# Designing a nanobody against a Kiloniella STAS domain

The target is a STAS domain-containing protein from Kiloniella.

Target sequence: MAGEFTFTDHPIFRDMIDEAVKTGARSIQLDLQEVEYIDSAGLGMFLVANERSGEEGWKFSISNPREKVQKMFTLAKLETIVPIITD

Starting nanobody, numbered sequentially rather than by an antibody scheme: DVQLVESGGGLVQAGGSLRLSCAASGFIFDESITYWGRQAPGKGREWVSGIQSKTGLIAYASSVKGRFTISRDNAKNTLYLQMNNLKPEDTALYYCAKLDSYYDGGGKIKKRDYWGQGTQVTVSS

The two are predicted to dock like this:
Amino acid sequence: MAGEFTFTDHPIFRDMIDEAVKTGARSIQLDLQEVEYIDSAGLGMFLVANERSGEEGWKFSISNPREKVQKMFTLAKLETIVPIITD
Amino acid sequence: DVQLVESGGGLVQAGGSLRLSCAASGFIFDESITYWGRQAPGKGREWVSGIQSKTGLIAYASSVKGRFTISRDNAKNTLYLQMNNLKPEDTALYYCAKLDSYYDGGGKIKKRDYWGQGTQVTVSS
């Protein structure tokens, strides 16, 4: 589904992160401006990416979550773990 | 056959803007991950920004966030990079690339990166 980030997107998300790191990214900021919905699996993927960043020595942050997604982040306390940046 | 053709590079003064385009063919663009990388003379490759065409999920290297904007037009099979407030350190060969791993039914089937030849961006002070 366009604009939705759910469990079925896990291989795609992991592969994007892996490619960025392989290609020399030292920091990755995930821009959620076009993402309308995230389920609990999607939140879990962000937590895993953040944990990987600490283990592998690159930085991970999230920017521009839309209203519904931001509410999920607040409920899950994601902001206390992953930097959330607003442009 | 997968083809990626970059255009829009050139010489620009610091503070200026350029818009790069990458014309893609030979794959299902709106189900793919594409990205921009760059390589300055004498330096290793640097990942710049990527986008998953279907979901709109975008990632940026922090060095370009706020100055560069990745986008795509699925109808035209084209990836874009709008570069604003350019600096001399942005001088590089910019190339677009396609990540191939997720179209083969997942997992460990194969991974290939396809690259264009690149378009030169030179930022003078």

All structures and binding outcomes here are computed predictions, with no experimental measurements behind them.

## CDR2 and CDR3 contacts

Problem: Is the nanobody's T55->S mutant worse at binding than the starting design?

Solution: No, they are predicted to be comparable. Either side chain at this CDR2 position only grazes target G3, E4, E34 and V35, so threonine's extra methyl group seems to matter little. The starting sequence remains the working design.

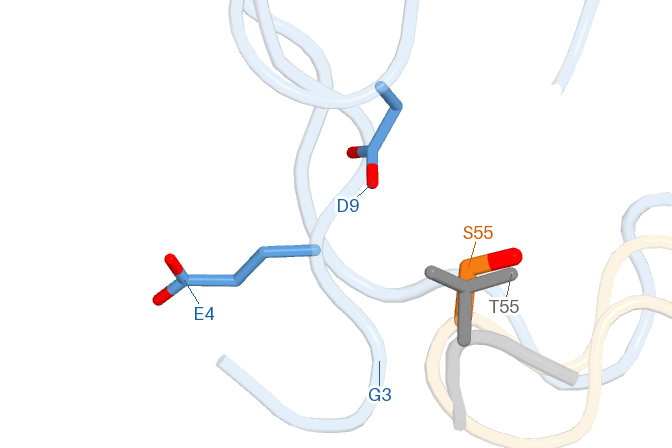
Binder T55->S near target G3, E4 and D9, with the old side chain gray, the new one orange and target residues blue. These views use one predicted model apiece and draw its polar contacts as dashes; only those that persist from model to model count as bonds in the text.

Problem: Is L99->I + S101->G + D113->S, in CDR3, worth pursuing for binding?

Solution: Not for binding, which is predicted to be about unchanged. Binder L99 lies against target D15 and E19, S101 hydrogen-bonds to target D15, and D113 pairs with target K22. All these contacts vanish, but so does a likely repulsion between binder D113 and target E19, which may offset the losses. The mutations are not kept.

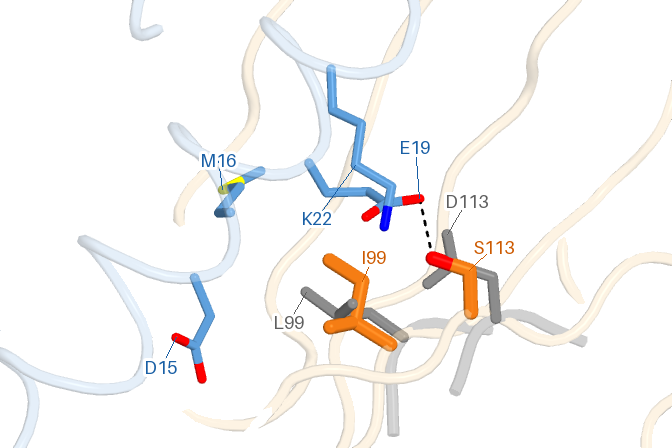
Binder L99->I + D113->S beside target D15, M16, E19 and K22.

Problem: What consequence does L57->G + L99->Y + S101->D have for binding?

Solution: Predicted binding becomes much weaker, and the mutant cannot be placed reliably on the target. Glycine removes a CDR2 side chain that nestles against target F5, F13 and L30, while CDR3 gains bulk and a negative charge near target D15. Any of these could be responsible.

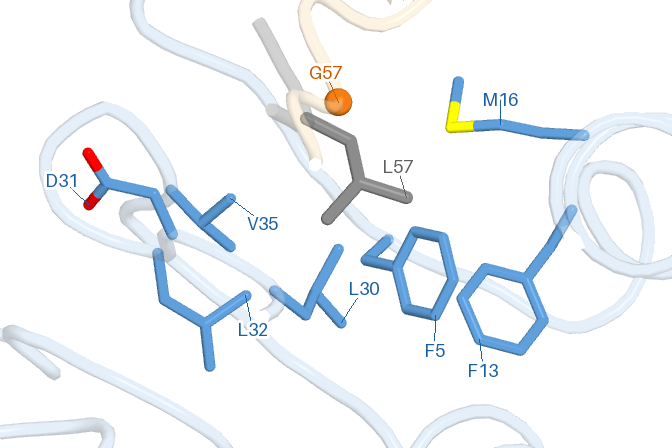
Binder L57->G with nearby target residues, including F5, F13 and L30.

Problem: True or false: the I58->N mutant binds less tightly than the working design.

Solution: True, it is predicted to bind less tightly. Binder I58, in CDR2, rests against target D31, and their backbones share a hydrogen bond. Asparagine favors extended strands less than isoleucine does, which might disturb this pairing, but without a trustworthy pose the cause stays open.

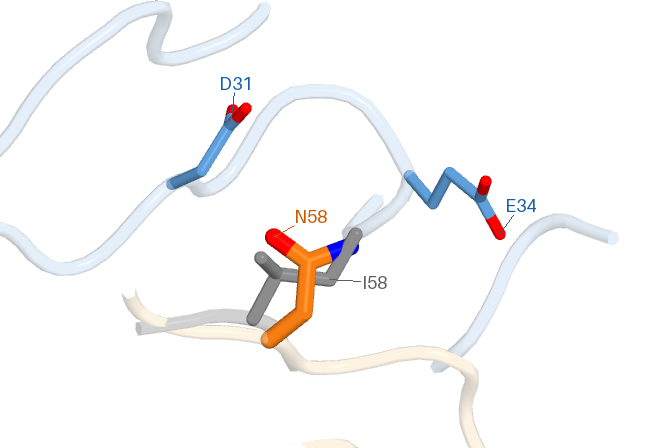
Binder I58->N beside target D31 and E34.

## Around target F13 and M16

Problem: Would Q52->L, in CDR2, help or hurt the interaction?

Solution: It is predicted to help greatly. Glutamine already lies against target I12 and M16; leucine keeps both and also reaches target F13. Binder L57 gains contact with target V35, and binder A59 with target M16. A nonpolar side chain probably suits this oily helix face better than an amide that must shed water to sit there. This mutant becomes the working design.

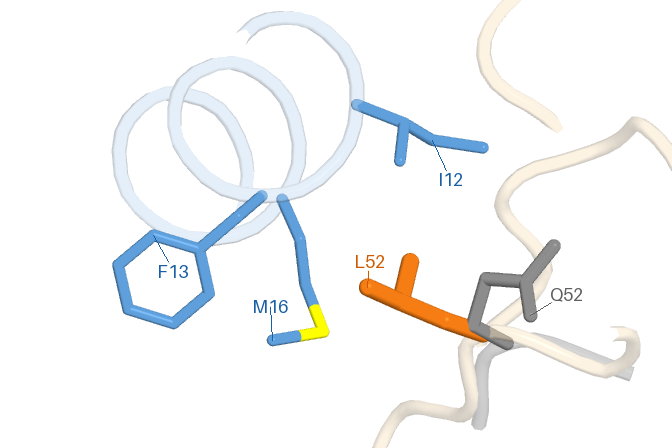
Binder Q52->L beside target I12, F13 and M16.

Problem: Is the G50->D mutant worse at binding than the working design?

Solution: Yes, far worse in the prediction, with no dependable pose. Binder G50, in CDR2, just brushes target M16. Aspartate likely crowds this spot and puts a charge beside a hydrophobic side chain. Glycine stays.

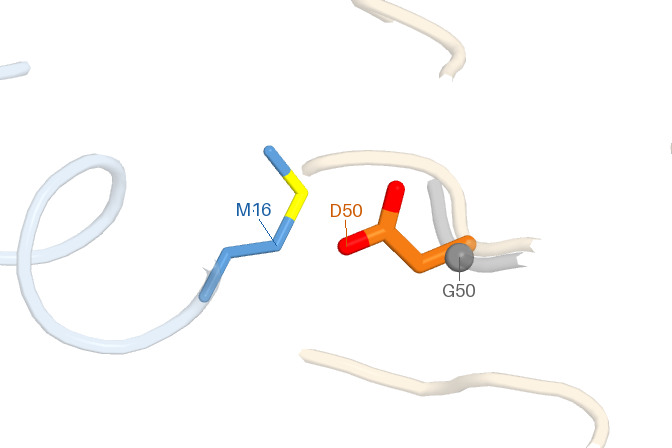
Binder G50->D, overlaid on the earlier design's pose, beside target M16.

Problem: Is the L52->F mutant worth pursuing for binding?

Solution: No, it is predicted to bind far worse. Phenylalanine retains contact with target I12 but loses F13 and M16, and binder I33 leaves target D15. Hydrophobicity alone is evidently not enough: the large, flat ring seems unable to fit where branched leucine does.

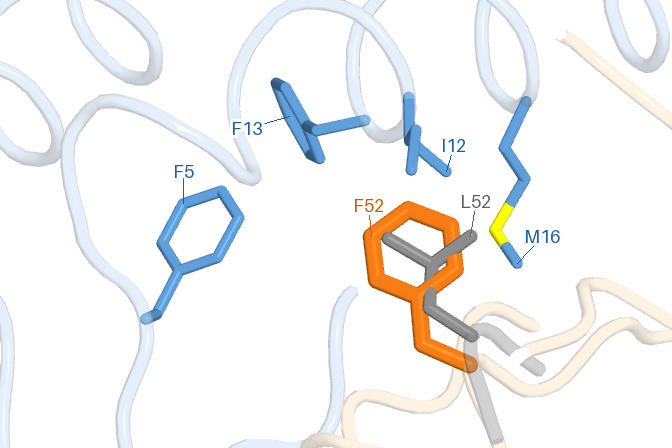
Binder L52->F among target F5, I12, F13 and M16.

Problem: What does L57->D do to binding?

Solution: Computed binding becomes much weaker, and no reliable pose emerges. In the working design, binder L57 sits among target F5, F13 and V35. Burying a carboxylate there would be costly. Together with the earlier mutant carrying glycine here, this suggests a need for nonpolar bulk.

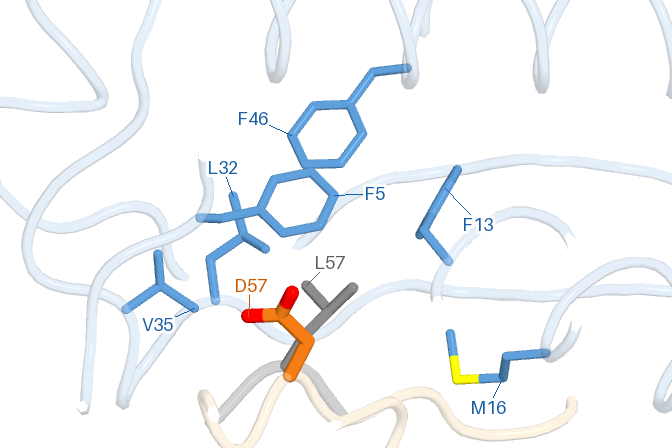
Binder L57->D, overlaid on the earlier design's pose, among target F5, F13, M16, L32, V35 and F46.

## The target's N-terminal loop and charged helix face

Problem: True or false: K54->I + T55->L + L99->V binds less tightly than the working design.

Solution: True, modelled binding is weaker. Binder position 54 makes only glancing contact either way. L55 stays against target F5 and D9 but lacks threonine's backbone hydrogen bond to target G3, while V99 keeps target E19 and loses D15. Contacts elsewhere both appear and disappear, and this mutant alone cannot assign the blame. The set is dropped.

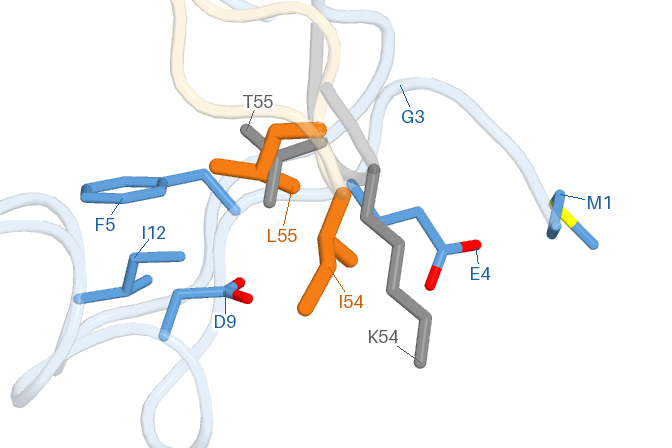
Binder K54->I + T55->L near target M1, G3, E4, F5, D9 and I12.

Problem: Would Y35->K, in CDR1, help or hurt the interaction?

Solution: It is predicted to hurt badly. Tyrosine lies against target E19 and hydrogen-bonds to it. Lysine forms a salt bridge with that same residue, but binder W47 loses its packing against target T23. The new charge pair apparently cannot replace the ring, which may help support neighboring contacts.

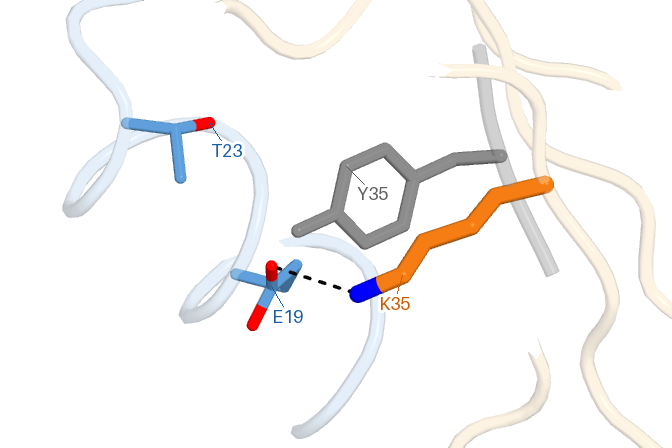
Binder Y35->K beside target E19 and T23.

Problem: Is the Y35->T mutant worse at binding than the working design?

Solution: Yes, it is predicted to be worse. Threonine has a hydroxyl too, but seems too short to reach target E19. Binder W47 again loses packing against target T23, as do binder L99 and K111 against target D15. Both replacements point to tyrosine's shape as important, and it stays.

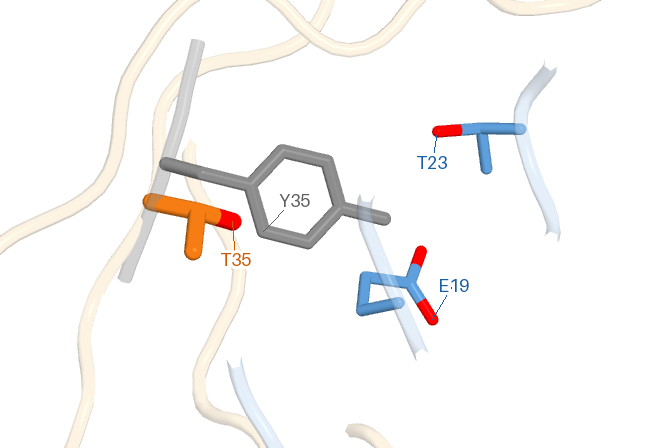
Binder Y35->T beside target E19 and T23.

Problem: Is K111->S, in CDR3, worth pursuing for binding?

Solution: No, it is expected to bind far worse. Binder K111 lies along target D15 and forms a salt bridge with it, whereas serine makes no lasting contact. Lysine's reach and positive charge both appear suited to this acidic stretch of helix.

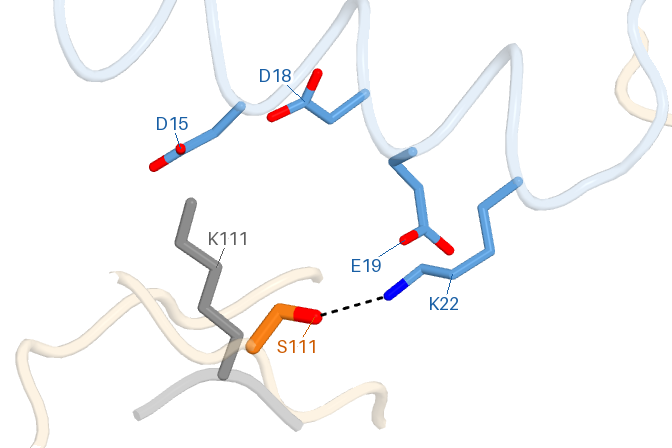
Binder K111->S near target D15, D18, E19 and K22.

Problem: What consequence does K111->T have for binding?

Solution: Predicted binding becomes weaker. Threonine also gives up the salt bridge to target D15 and merely skims target K22. The shared loss supports a role for that bridge, though the contacts do not clearly explain why threonine costs less than serine. Lysine is retained.

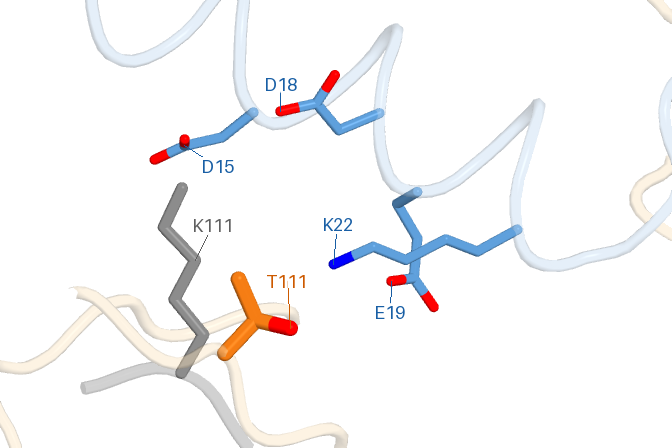
Binder K111->T near target D15, D18, E19 and K22.

Problem: True or false: with L99->V alone, the nanobody binds less tightly than the working design.

Solution: False; predicted binding is roughly equal. The shorter valine keeps target E19 and loses D15, while binder K111 gains a salt bridge to target D18, among other shifts. The decline with K54->I + T55->L + L99->V therefore probably involves its CDR2 mutations. The working design keeps L99.

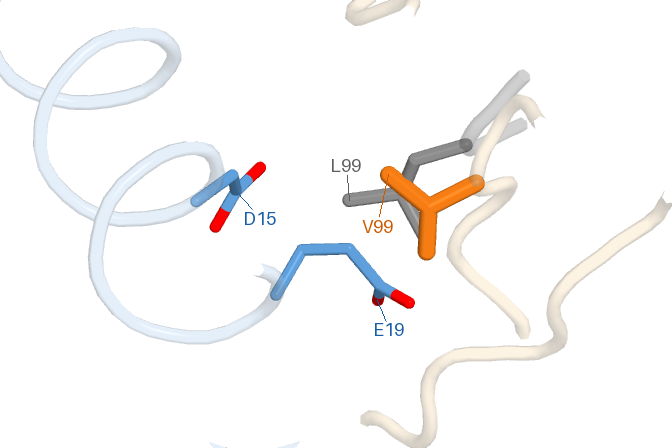
Binder L99->V beside target D15 and E19.

## The strand edge at target D31

Problem: Would I58->K help or hurt the interaction?

Solution: It is predicted to help. Lysine preserves the backbone hydrogen bond to target D31 and forms a salt bridge with target E34, which loses its pairing with binder R72. Binder L57 also gains contact with target L30. A long side chain with a polar tip plausibly suits this acidic edge. The working design now carries Q52->L + I58->K.

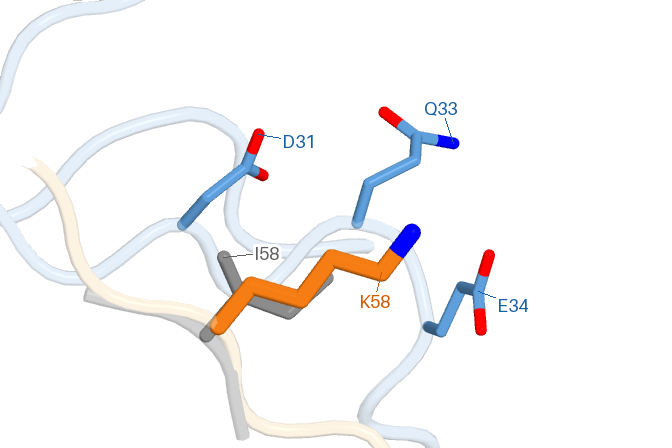
Binder I58->K beside target D31, Q33 and E34.

Problem: Is the K58->Q mutant worse at binding than the working design?

Solution: No, the predictions are comparable. Glutamine keeps the backbone bond to target D31 without the salt bridge, and binder L57 adds contacts with target M16 and L32. Positive charge thus seems dispensable. Since the shorter asparagine falls below isoleucine, length and compatibility with a strand may matter alongside polarity. K58 stays.

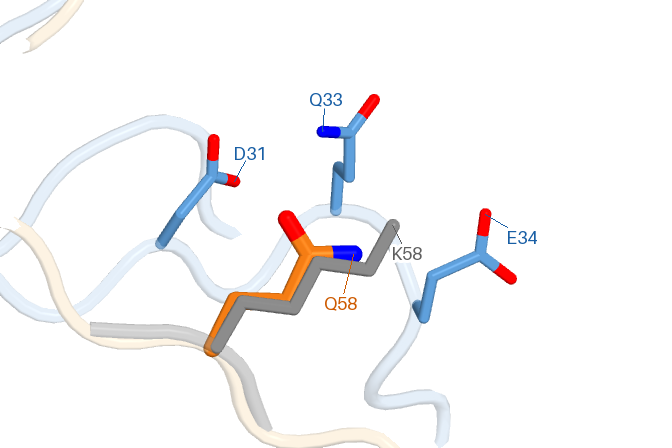
Binder K58->Q beside target D31, Q33 and E34.

## The target helix and neighboring loops

Problem: Is I33->L + T55->S + D113->T worth pursuing for binding?

Solution: Yes, it is predicted to bind better. In CDR1, L33 keeps isoleucine's contacts with target I12, D15 and M16 and adds E19. Binder S55 trades contact with target D9 for F5 and a backbone hydrogen bond to target G3. Binder T113 gives up the salt bridge to target K22 but hydrogen-bonds to target E19, replacing a like-charge encounter. Framework E46 also gains a backbone bond to target T23.

No single mutation can take the credit, although T55->S alone makes little predicted difference in the starting design. All three enter the working design.

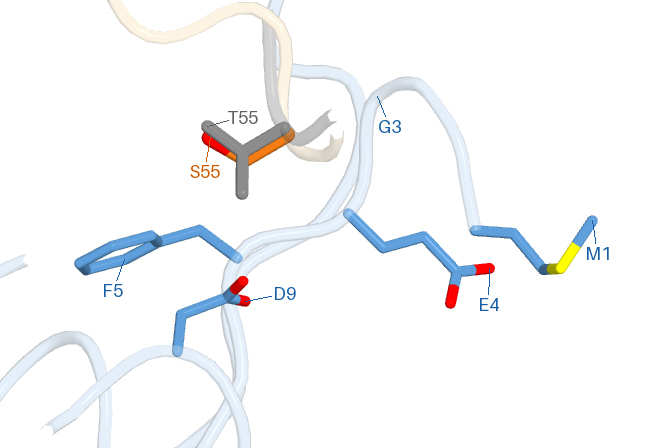
Binder T55->S near target M1, G3, E4, F5 and D9.

Problem: What consequence does L33->N + G56->E + K58->G have for binding?

Solution: Modelled binding becomes weaker. Binder N33 exchanges leucine's broad helix contact for a hydrogen bond to the backbone of target I12. Binder E56 makes only light contact but brings negative charge near target E34. Binder G58 keeps the backbone bond to target D31, though glycine may loosen the strand. These effects cannot be separated, and none of the mutations is kept.

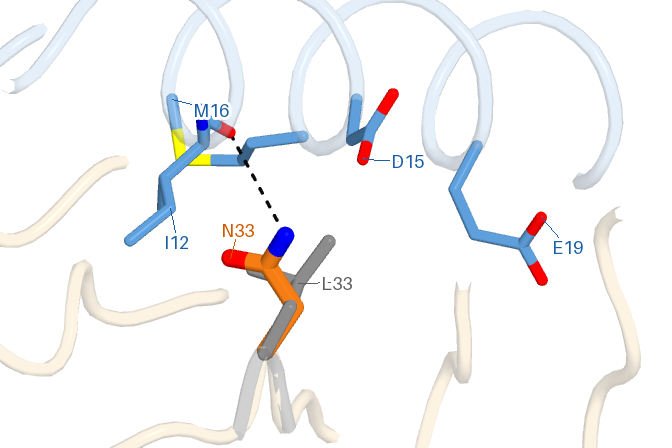
Binder L33->N beside target I12, D15, M16 and E19.

## The whole interface

The best design carries I33->L + Q52->L + T55->S + I58->K + D113->T. It is predicted to bind far better than the start, with a confidently modelled interface.

Final sequence: DVQLVESGGGLVQAGGSLRLSCAASGFIFDESLTYWGRQAPGKGREWVSGILSKSGLKAYASSVKGRFTISRDNAKNTLYLQMNNLKPEDTALYYCAKLDSYYDGGGKIKKRTYWGQGTQVTVSS

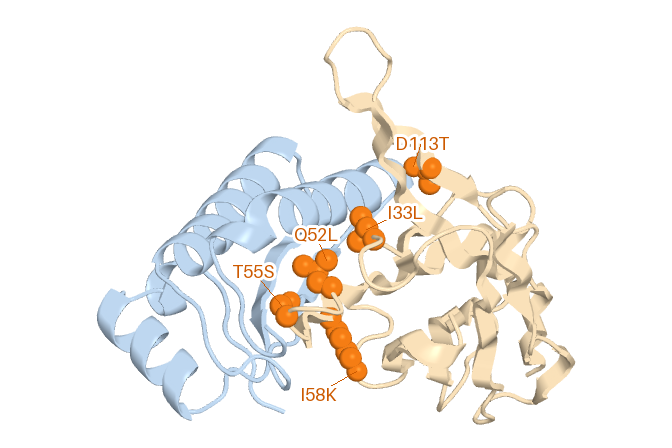
The final complex, with the target pale blue, the binder pale orange and side chains that differ from the start as orange spheres.

The predictions favor a binder that covers the target's hydrophobic patch around F5, I12, F13 and M16 with well-fitting aliphatic side chains. Leucine at binder position 52 gives the clearest gain, L57 appears central, and L33 covers the adjoining helix surface. Beside this patch, binder positions 58 and 60 pair their backbones with target D31 and Q29, with lysine or glutamine favored at 58. Framework W47 and K65 also make contact, though neither is varied.

Along the helix's acidic face, the predictions favor binder Y35 against target E19 and binder K111 against target D15. A neutral hydrogen-bonding residue at binder position 113 looks suitable, but is tested only alongside other mutations. Binder position 55 accepts serine or threonine, and 99 accepts leucine or valine.

For predicted binding, the binder choices to avoid are aspartate at 50 or 57, phenylalanine at 52, asparagine at 58, lysine or threonine at 35, and short, uncharged side chains at 111.